Researcher: We have a nanobody and its target, a tail terminator protein from Pseudomonadota.

Target: MASYAVIDAFTAMIGAAWPHTPIMGLNESGKAPSENSAFLTVTFPVAKEEQASVGAPGANIYREEGAAHVCLAIPIGLGINPPDSPWAQRIDALRAALRGKTFADGAGVTWEASPPFVNEQSDRGAYFEMSFAVPYRYDVAG

Starting design: QVQLQESGGGLVQAGGSLRLSCAASGSSIGNYAAGWYRQAPGKQREFVAISFGGFTDYAGSVKGRFTISRDNAKNTVYLQMNSLEPEDTAVYYCNVVRYYRMYWGQGTQVTVSA

How does the nanobody sit?

Modeller: The prediction doesn't settle on a position for it. All structures and binding changes here come from computed interfaces, not from measurements. Residues are numbered sequentially along each chain, without an antibody numbering scheme.

Researcher: Would you expect D57→A, in the binder's CDR2, to destabilise the complex?

Modeller: Yes, it is likely destabilised. The mutation removes a negative charge, but neither version has a reliable placement, so contacts can't explain the result. We keep the starting design.

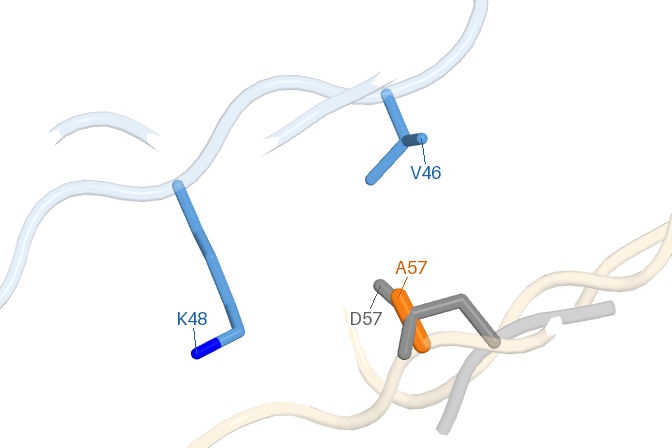
D57→A near target V46 and K48, with the old side chain gray, the new one orange and target residues blue. Each close-up shows one of several predicted models, with close polar atoms joined by dashes; the text counts only contacts that most of the models share.

Researcher: How would you tag G30→S/Y99→F, in CDR1 and CDR3: better, worse or a tie?

Modeller: Worse, by prediction. One mutation adds a small polar side chain and the other removes a hydroxyl. The binder's position remains uncertain and neither can be singled out, so both are dropped.

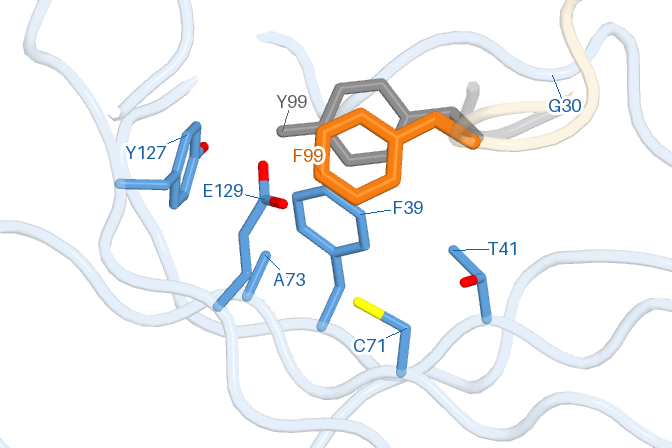
Y99→F with target G30, F39, T41, C71, A73, Y127 and E129.

Researcher: Does Y32→S/Y99→F, in the same loops, undermine the starting design?

Modeller: No, it is predicted to improve on it, and a definite binding position emerges. Binder F99 rests against target F39, T41, A73 and E129, a partly nonpolar patch that suits an aromatic ring. Binder S32 only grazes target H69. Shedding the bulky tyrosine there may help, though the mutations aren't separated. This becomes the best design so far.

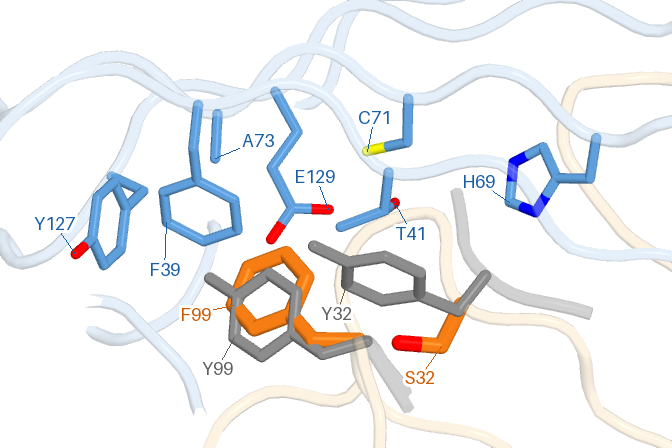
Y32→S/Y99→F with target F39, T41, H69, C71, A73, Y127 and E129.

Researcher: On that design, would G30→S destabilise the complex?

Modeller: No, it is likely stabilised. Binder G30 offered a backbone hydrogen bond to target N119. Serine lies against both N119 and F117, while binder F99 picks up target C71. Having a side chain here plausibly fills out the interface. S30 is carried forward.

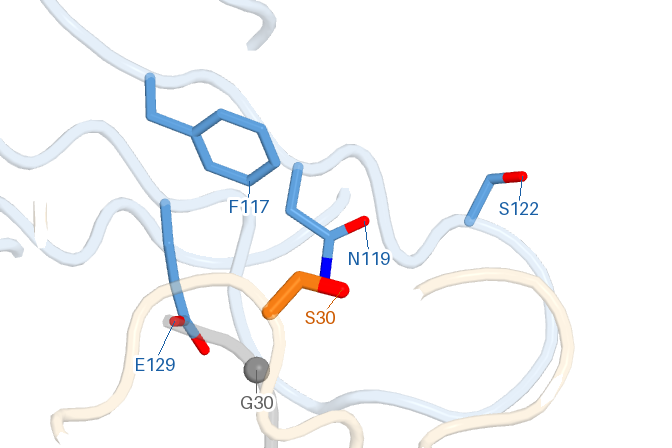
G30→S beside target F117, N119, S122 and E129.

Researcher: What is the verdict on G53→A, in CDR2?

Modeller: Much worse, as modelled. The backbone of binder G53 hydrogen-bonds to target S114, and with alanine the binder has no dependable placement. The turn may need glycine's backbone freedom, or lack room for even a methyl. Glycine stays.

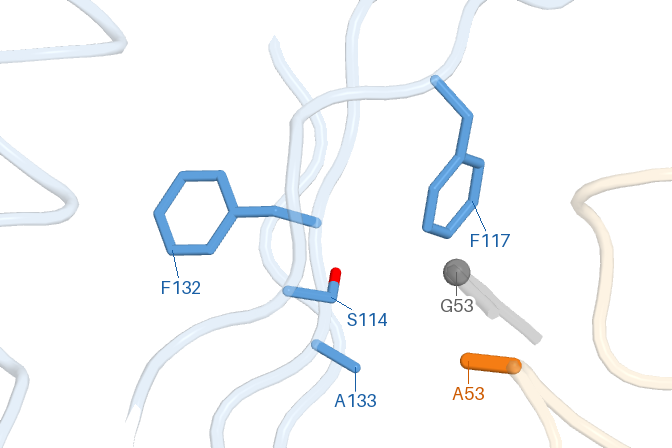
G53→A near target S114, F117, F132 and A133.

Researcher: Does D57→N undercut the best design so far?

Modeller: Yes, severely, in the prediction. Binder D57 forms a salt bridge with target K48. Asparagine is similar in size but neutral, and the binding position becomes uncertain. That suggests the charge matters, and we keep aspartate.

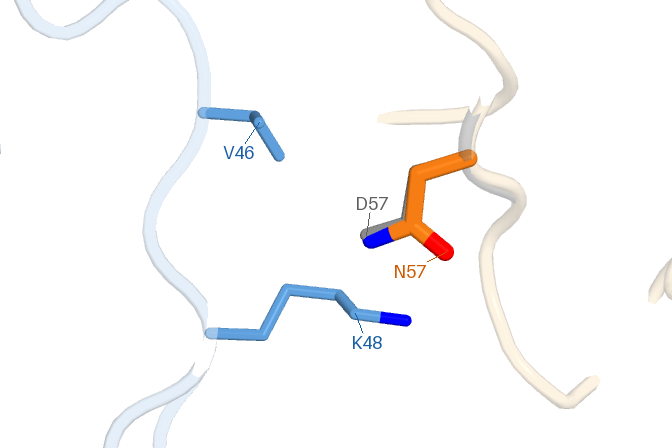
D57→N overlaid on the earlier pose, with target V46 and K48.

Researcher: Would you expect S30→F to loosen the complex?

Modeller: No, stability likely stays about the same. Phenylalanine keeps serine's contacts with target F117 and N119 and also reaches V118. The position seems to have room for a large side chain without rewarding the extra bulk, so S30 remains.

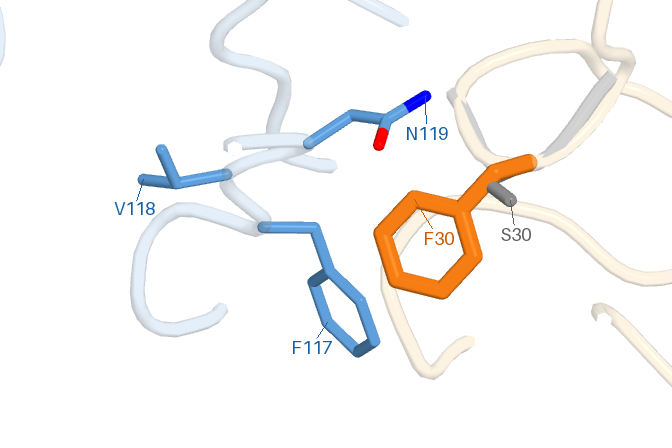
S30→F beside target F117, V118 and N119.

Researcher: Is F55→H/Y58→V, both in CDR2, better, worse or level?

Modeller: It is predicted to be far worse. Binder F55 sat against target V46, A67 and P135, and the backbone of binder Y58 hydrogen-bonded to target K48. The variant can't be placed reliably. Polar histidine may suit that greasy patch poorly, or valine may shift the backbone. Neither is kept.

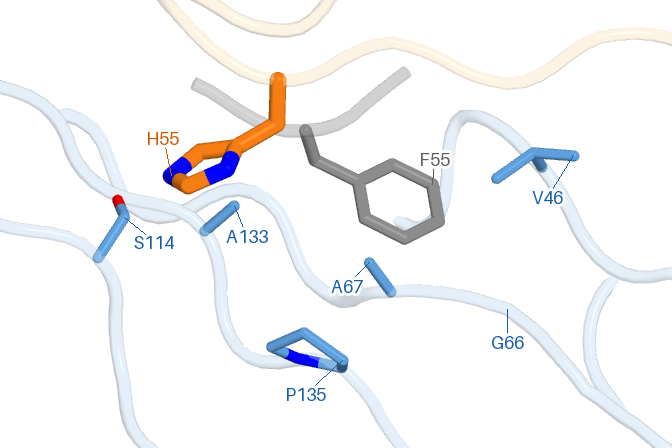
F55→H overlaid on the earlier pose, with target V46, G66, A67, S114, A133 and P135.

Researcher: Does V97→Y, in CDR3, undermine the best design so far?

Modeller: Yes, the expected loss is large. Binder V97 only brushes target T43, yet with tyrosine no clear binding position survives. A light contact needn't mean spare room, and the ring probably crowds the interface or its own loop. Valine stays.

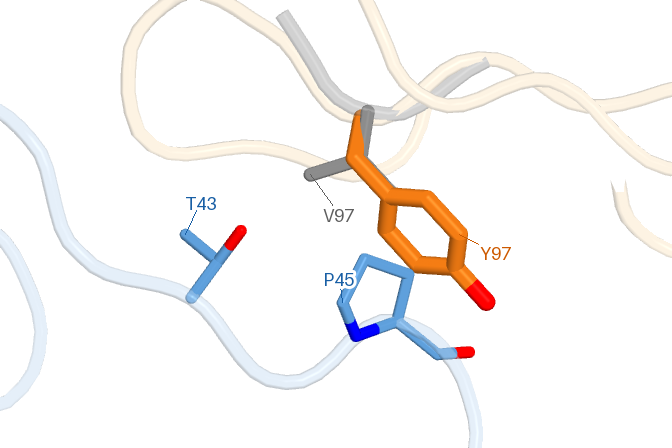
V97→Y overlaid on the earlier pose, with target T43 and P45.

Researcher: Would F52→Y/G53→E destabilise the complex?

Modeller: Yes, probably by a lot. Binder F52 nestles among target P45, V46, A67, H69 and A133, next to the bond from binder G53 to target S114. The variant has no settled placement. Both mutations bring polar groups to a largely nonpolar area, but since alanine at 53 was already damaging, I can't blame the tyrosine. Both are discarded.

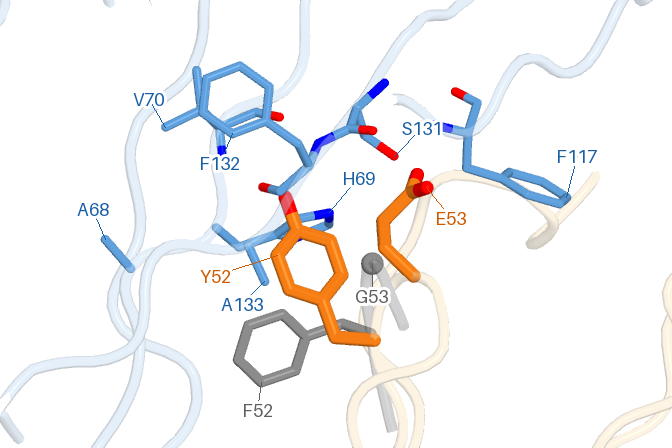
F52→Y/G53→E overlaid on the earlier pose, with target A68, H69, V70, F117, S131, F132 and A133.

Researcher: How would you tag G53→A/Y100→H?

Modeller: Far worse, by prediction. Binder Y100, in CDR3, touched target M24 and hydrogen-bonded to the backbone of target K31, while binder G53 bonded to target S114. Now the whole arrangement is uncertain. G53→A did that alone, so we learn little about histidine at 100 and keep neither.

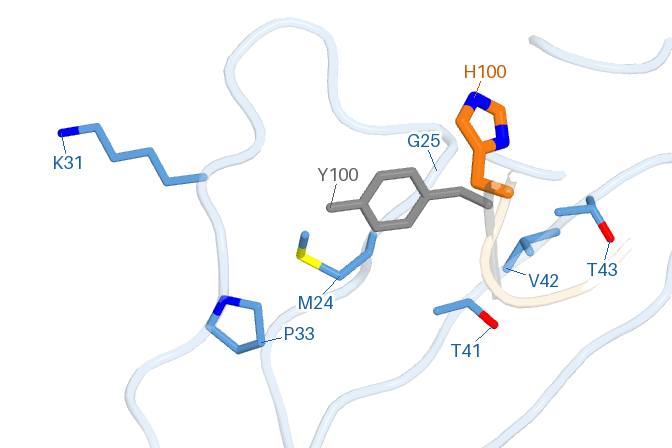
Y100→H with target M24, G25, K31, P33, T41, V42 and T43.

Researcher: Does R101→I, also in CDR3, set the design back?

Modeller: Yes, sharply, as computed. Binder R101 has no consistent contact with the target, yet isoleucine leaves the binder without a reliable position. Contacts don't explain this, though loop shape or overall charge might. Arginine is retained.

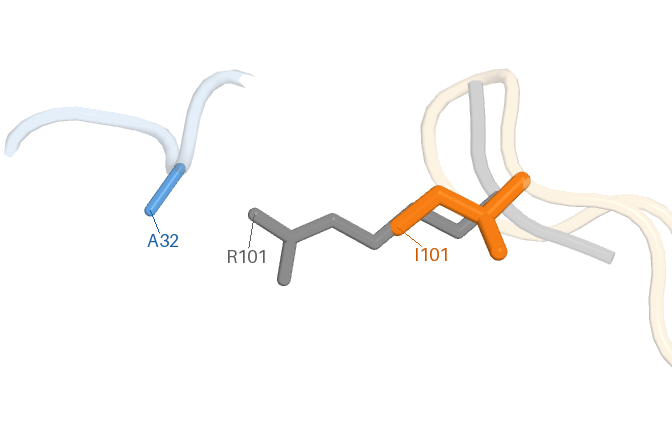
R101→I near target A32.

Researcher: Would you expect F55→Y to destabilise the complex?

Modeller: No, it is likely stabilised. Tyrosine keeps the ring against target V46, A67 and P135 and extends to G66, although binder S30 loses touch with target F117. No new hydrogen bond appears, so the gain may come from covering more of the patch. This is now the best design so far.

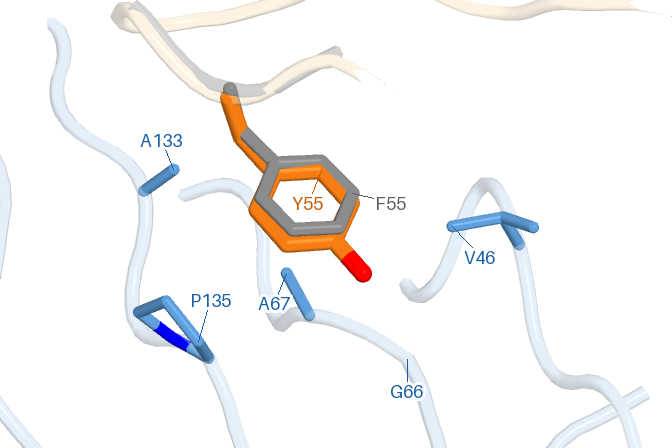
F55→Y among target V46, G66, A67, A133 and P135.

Researcher: With Y55 in place, is D57→N better, worse or a tie?

Modeller: Again far worse in the prediction. The neutral amide can't form aspartate's salt bridge with target K48, and the placement becomes unreliable. Seeing this in both backgrounds strengthens the case for a negative charge, so D57 stays.

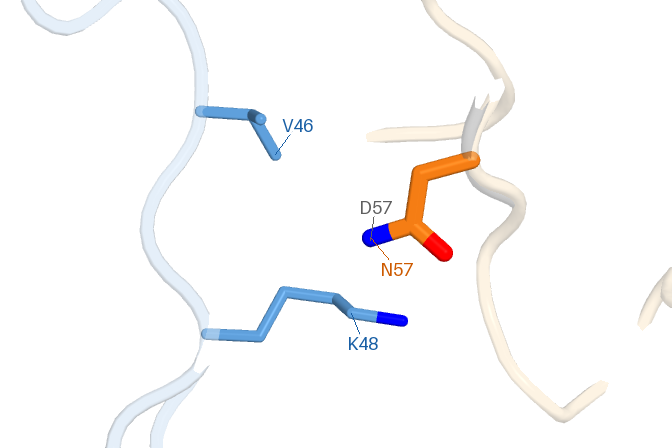
D57→N overlaid on the earlier pose, beside target V46 and K48.

Researcher: Does F52→L/Y58→L undermine what the best design so far does well?

Modeller: Yes, the modelled loss is large. Binder L52 keeps target H69 and A133 and reaches F117, but gives up P45, V46 and A67. Binder L58 merely skims target K48, without the backbone hydrogen bond.

CDR1 contacts shift too. Binder S28 loses its hydrogen bond to target N119, binder N31 trades target E129 and S131 for V118 and N119, and binder S27 meets target D123. Smaller side chains may reseat the binder, though I can't say which is responsible. Neither is kept.

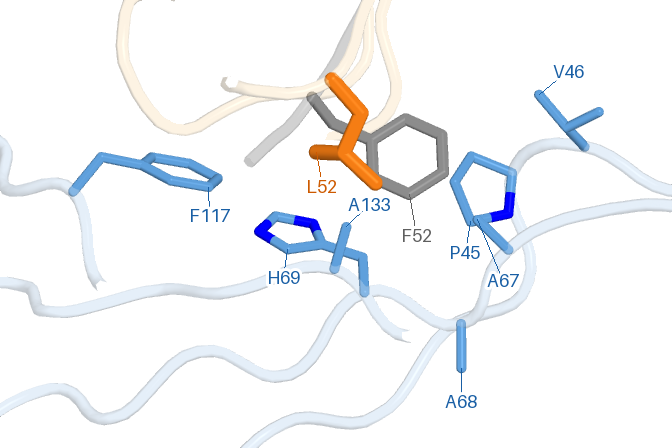
F52→L with target P45, V46, A67, A68, H69, F117 and A133.

Researcher: Would I29→L/F99→W, in CDR1 and CDR3, destabilise the complex?

Modeller: No, it is likely stabilised. Neither residue at binder position 29 makes steady contact with the target. Binder W99 keeps target F39, T41, A73 and E129, exchanges C71 for Y127, and hydrogen-bonds to E129. Binder S30 also regains target F117, and binder Y55 adds target A133.

Tryptophan's broad ring and NH donor look well matched to a nonpolar patch with an acidic edge, but leucine could contribute by shaping CDR1. Both are carried forward.

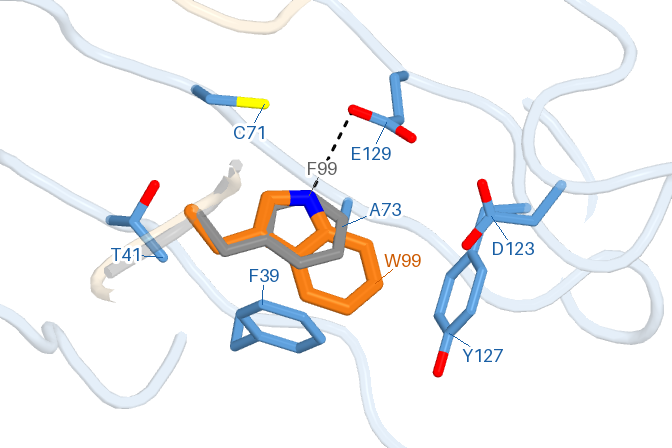
F99→W with target F39, T41, C71, A73, D123, Y127 and E129.

Researcher: And how would you tag Y55→F/W99→F?

Modeller: Worse, as predicted. Binder F55 touches the same target residues as the tyrosine did: V46, A67, A133 and P135. Binder F99 recovers target C71 but loses Y127 and the hydrogen bond to E129. The visible changes are at 99, yet tyrosine at 55 helped on its own earlier, so both may count. We keep Y55 and W99.

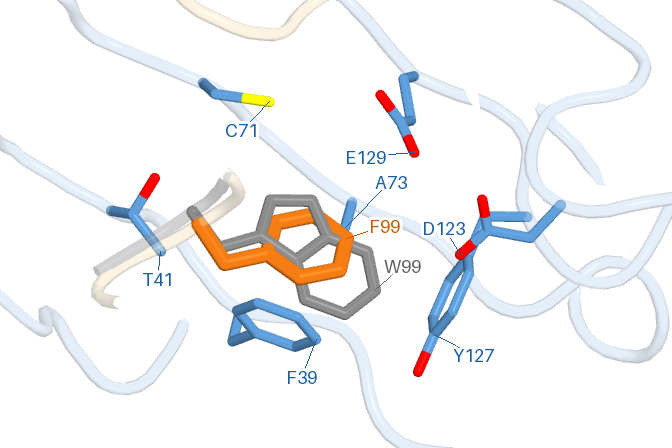
W99→F with target F39, T41, C71, A73, D123, Y127 and E129.

Researcher: Which design is best overall?

Modeller: The one carrying I29→L/G30→S/Y32→S/F55→Y/Y99→W. It is predicted to bind far better than the start, with a well-defined interface.

Final design: QVQLQESGGGLVQAGGSLRLSCAASGSSLSNSAAGWYRQAPGKQREFVAISFGGYTDYAGSVKGRFTISRDNAKNTVYLQMNSLEPEDTAVYYCNVVRWYRMYWGQGTQVTVSA

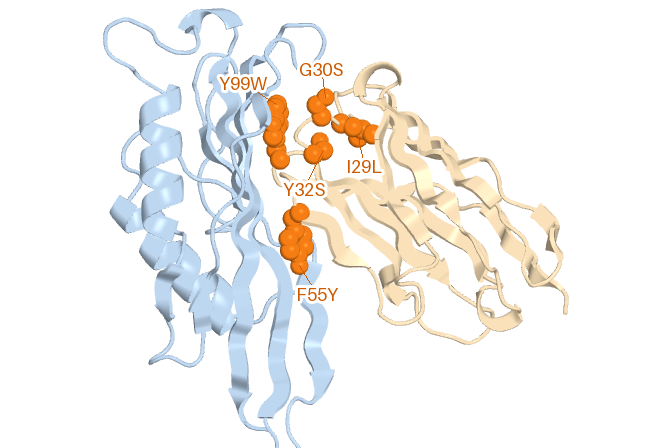
The whole final complex, with the target pale blue, the binder pale orange and side chains that differ from the start as orange spheres.

Researcher: So what does this target want from a binder?

Modeller: The predictions favor aromatic rings on the nonpolar faces of its strands, with polar partners around them. In CDR2, that means F52 against target P45, V46, A67, H69 and A133, and Y55 reaching target P135. Binder A33, F47 and I50 add cover around target P45 and V46. Glycine at 53 bonds to target S114, while D57's charge and Y58's backbone hold target K48.

In CDR3, they favor W99 on the target's F39 and Y127 patch, hydrogen-bonding to E129. Binder R98 forms salt bridges with target D123 and E129, and Y100 touches target M24, though neither was tested alone.

CDR1 supplies small polar residues, with S27, S28, S30 and N31 hydrogen-bonding along target F117, N119, D123 and S131. Serine is enough at 30, and serine at 32 accompanied the first clear placement.

The predictions argue against a side chain at binder position 53, neutralising D57, a bulky ring at 97, swapping both F52 and Y58 for leucine, and putting isoleucine in place of R101, even though that arginine has no steady contact with the target.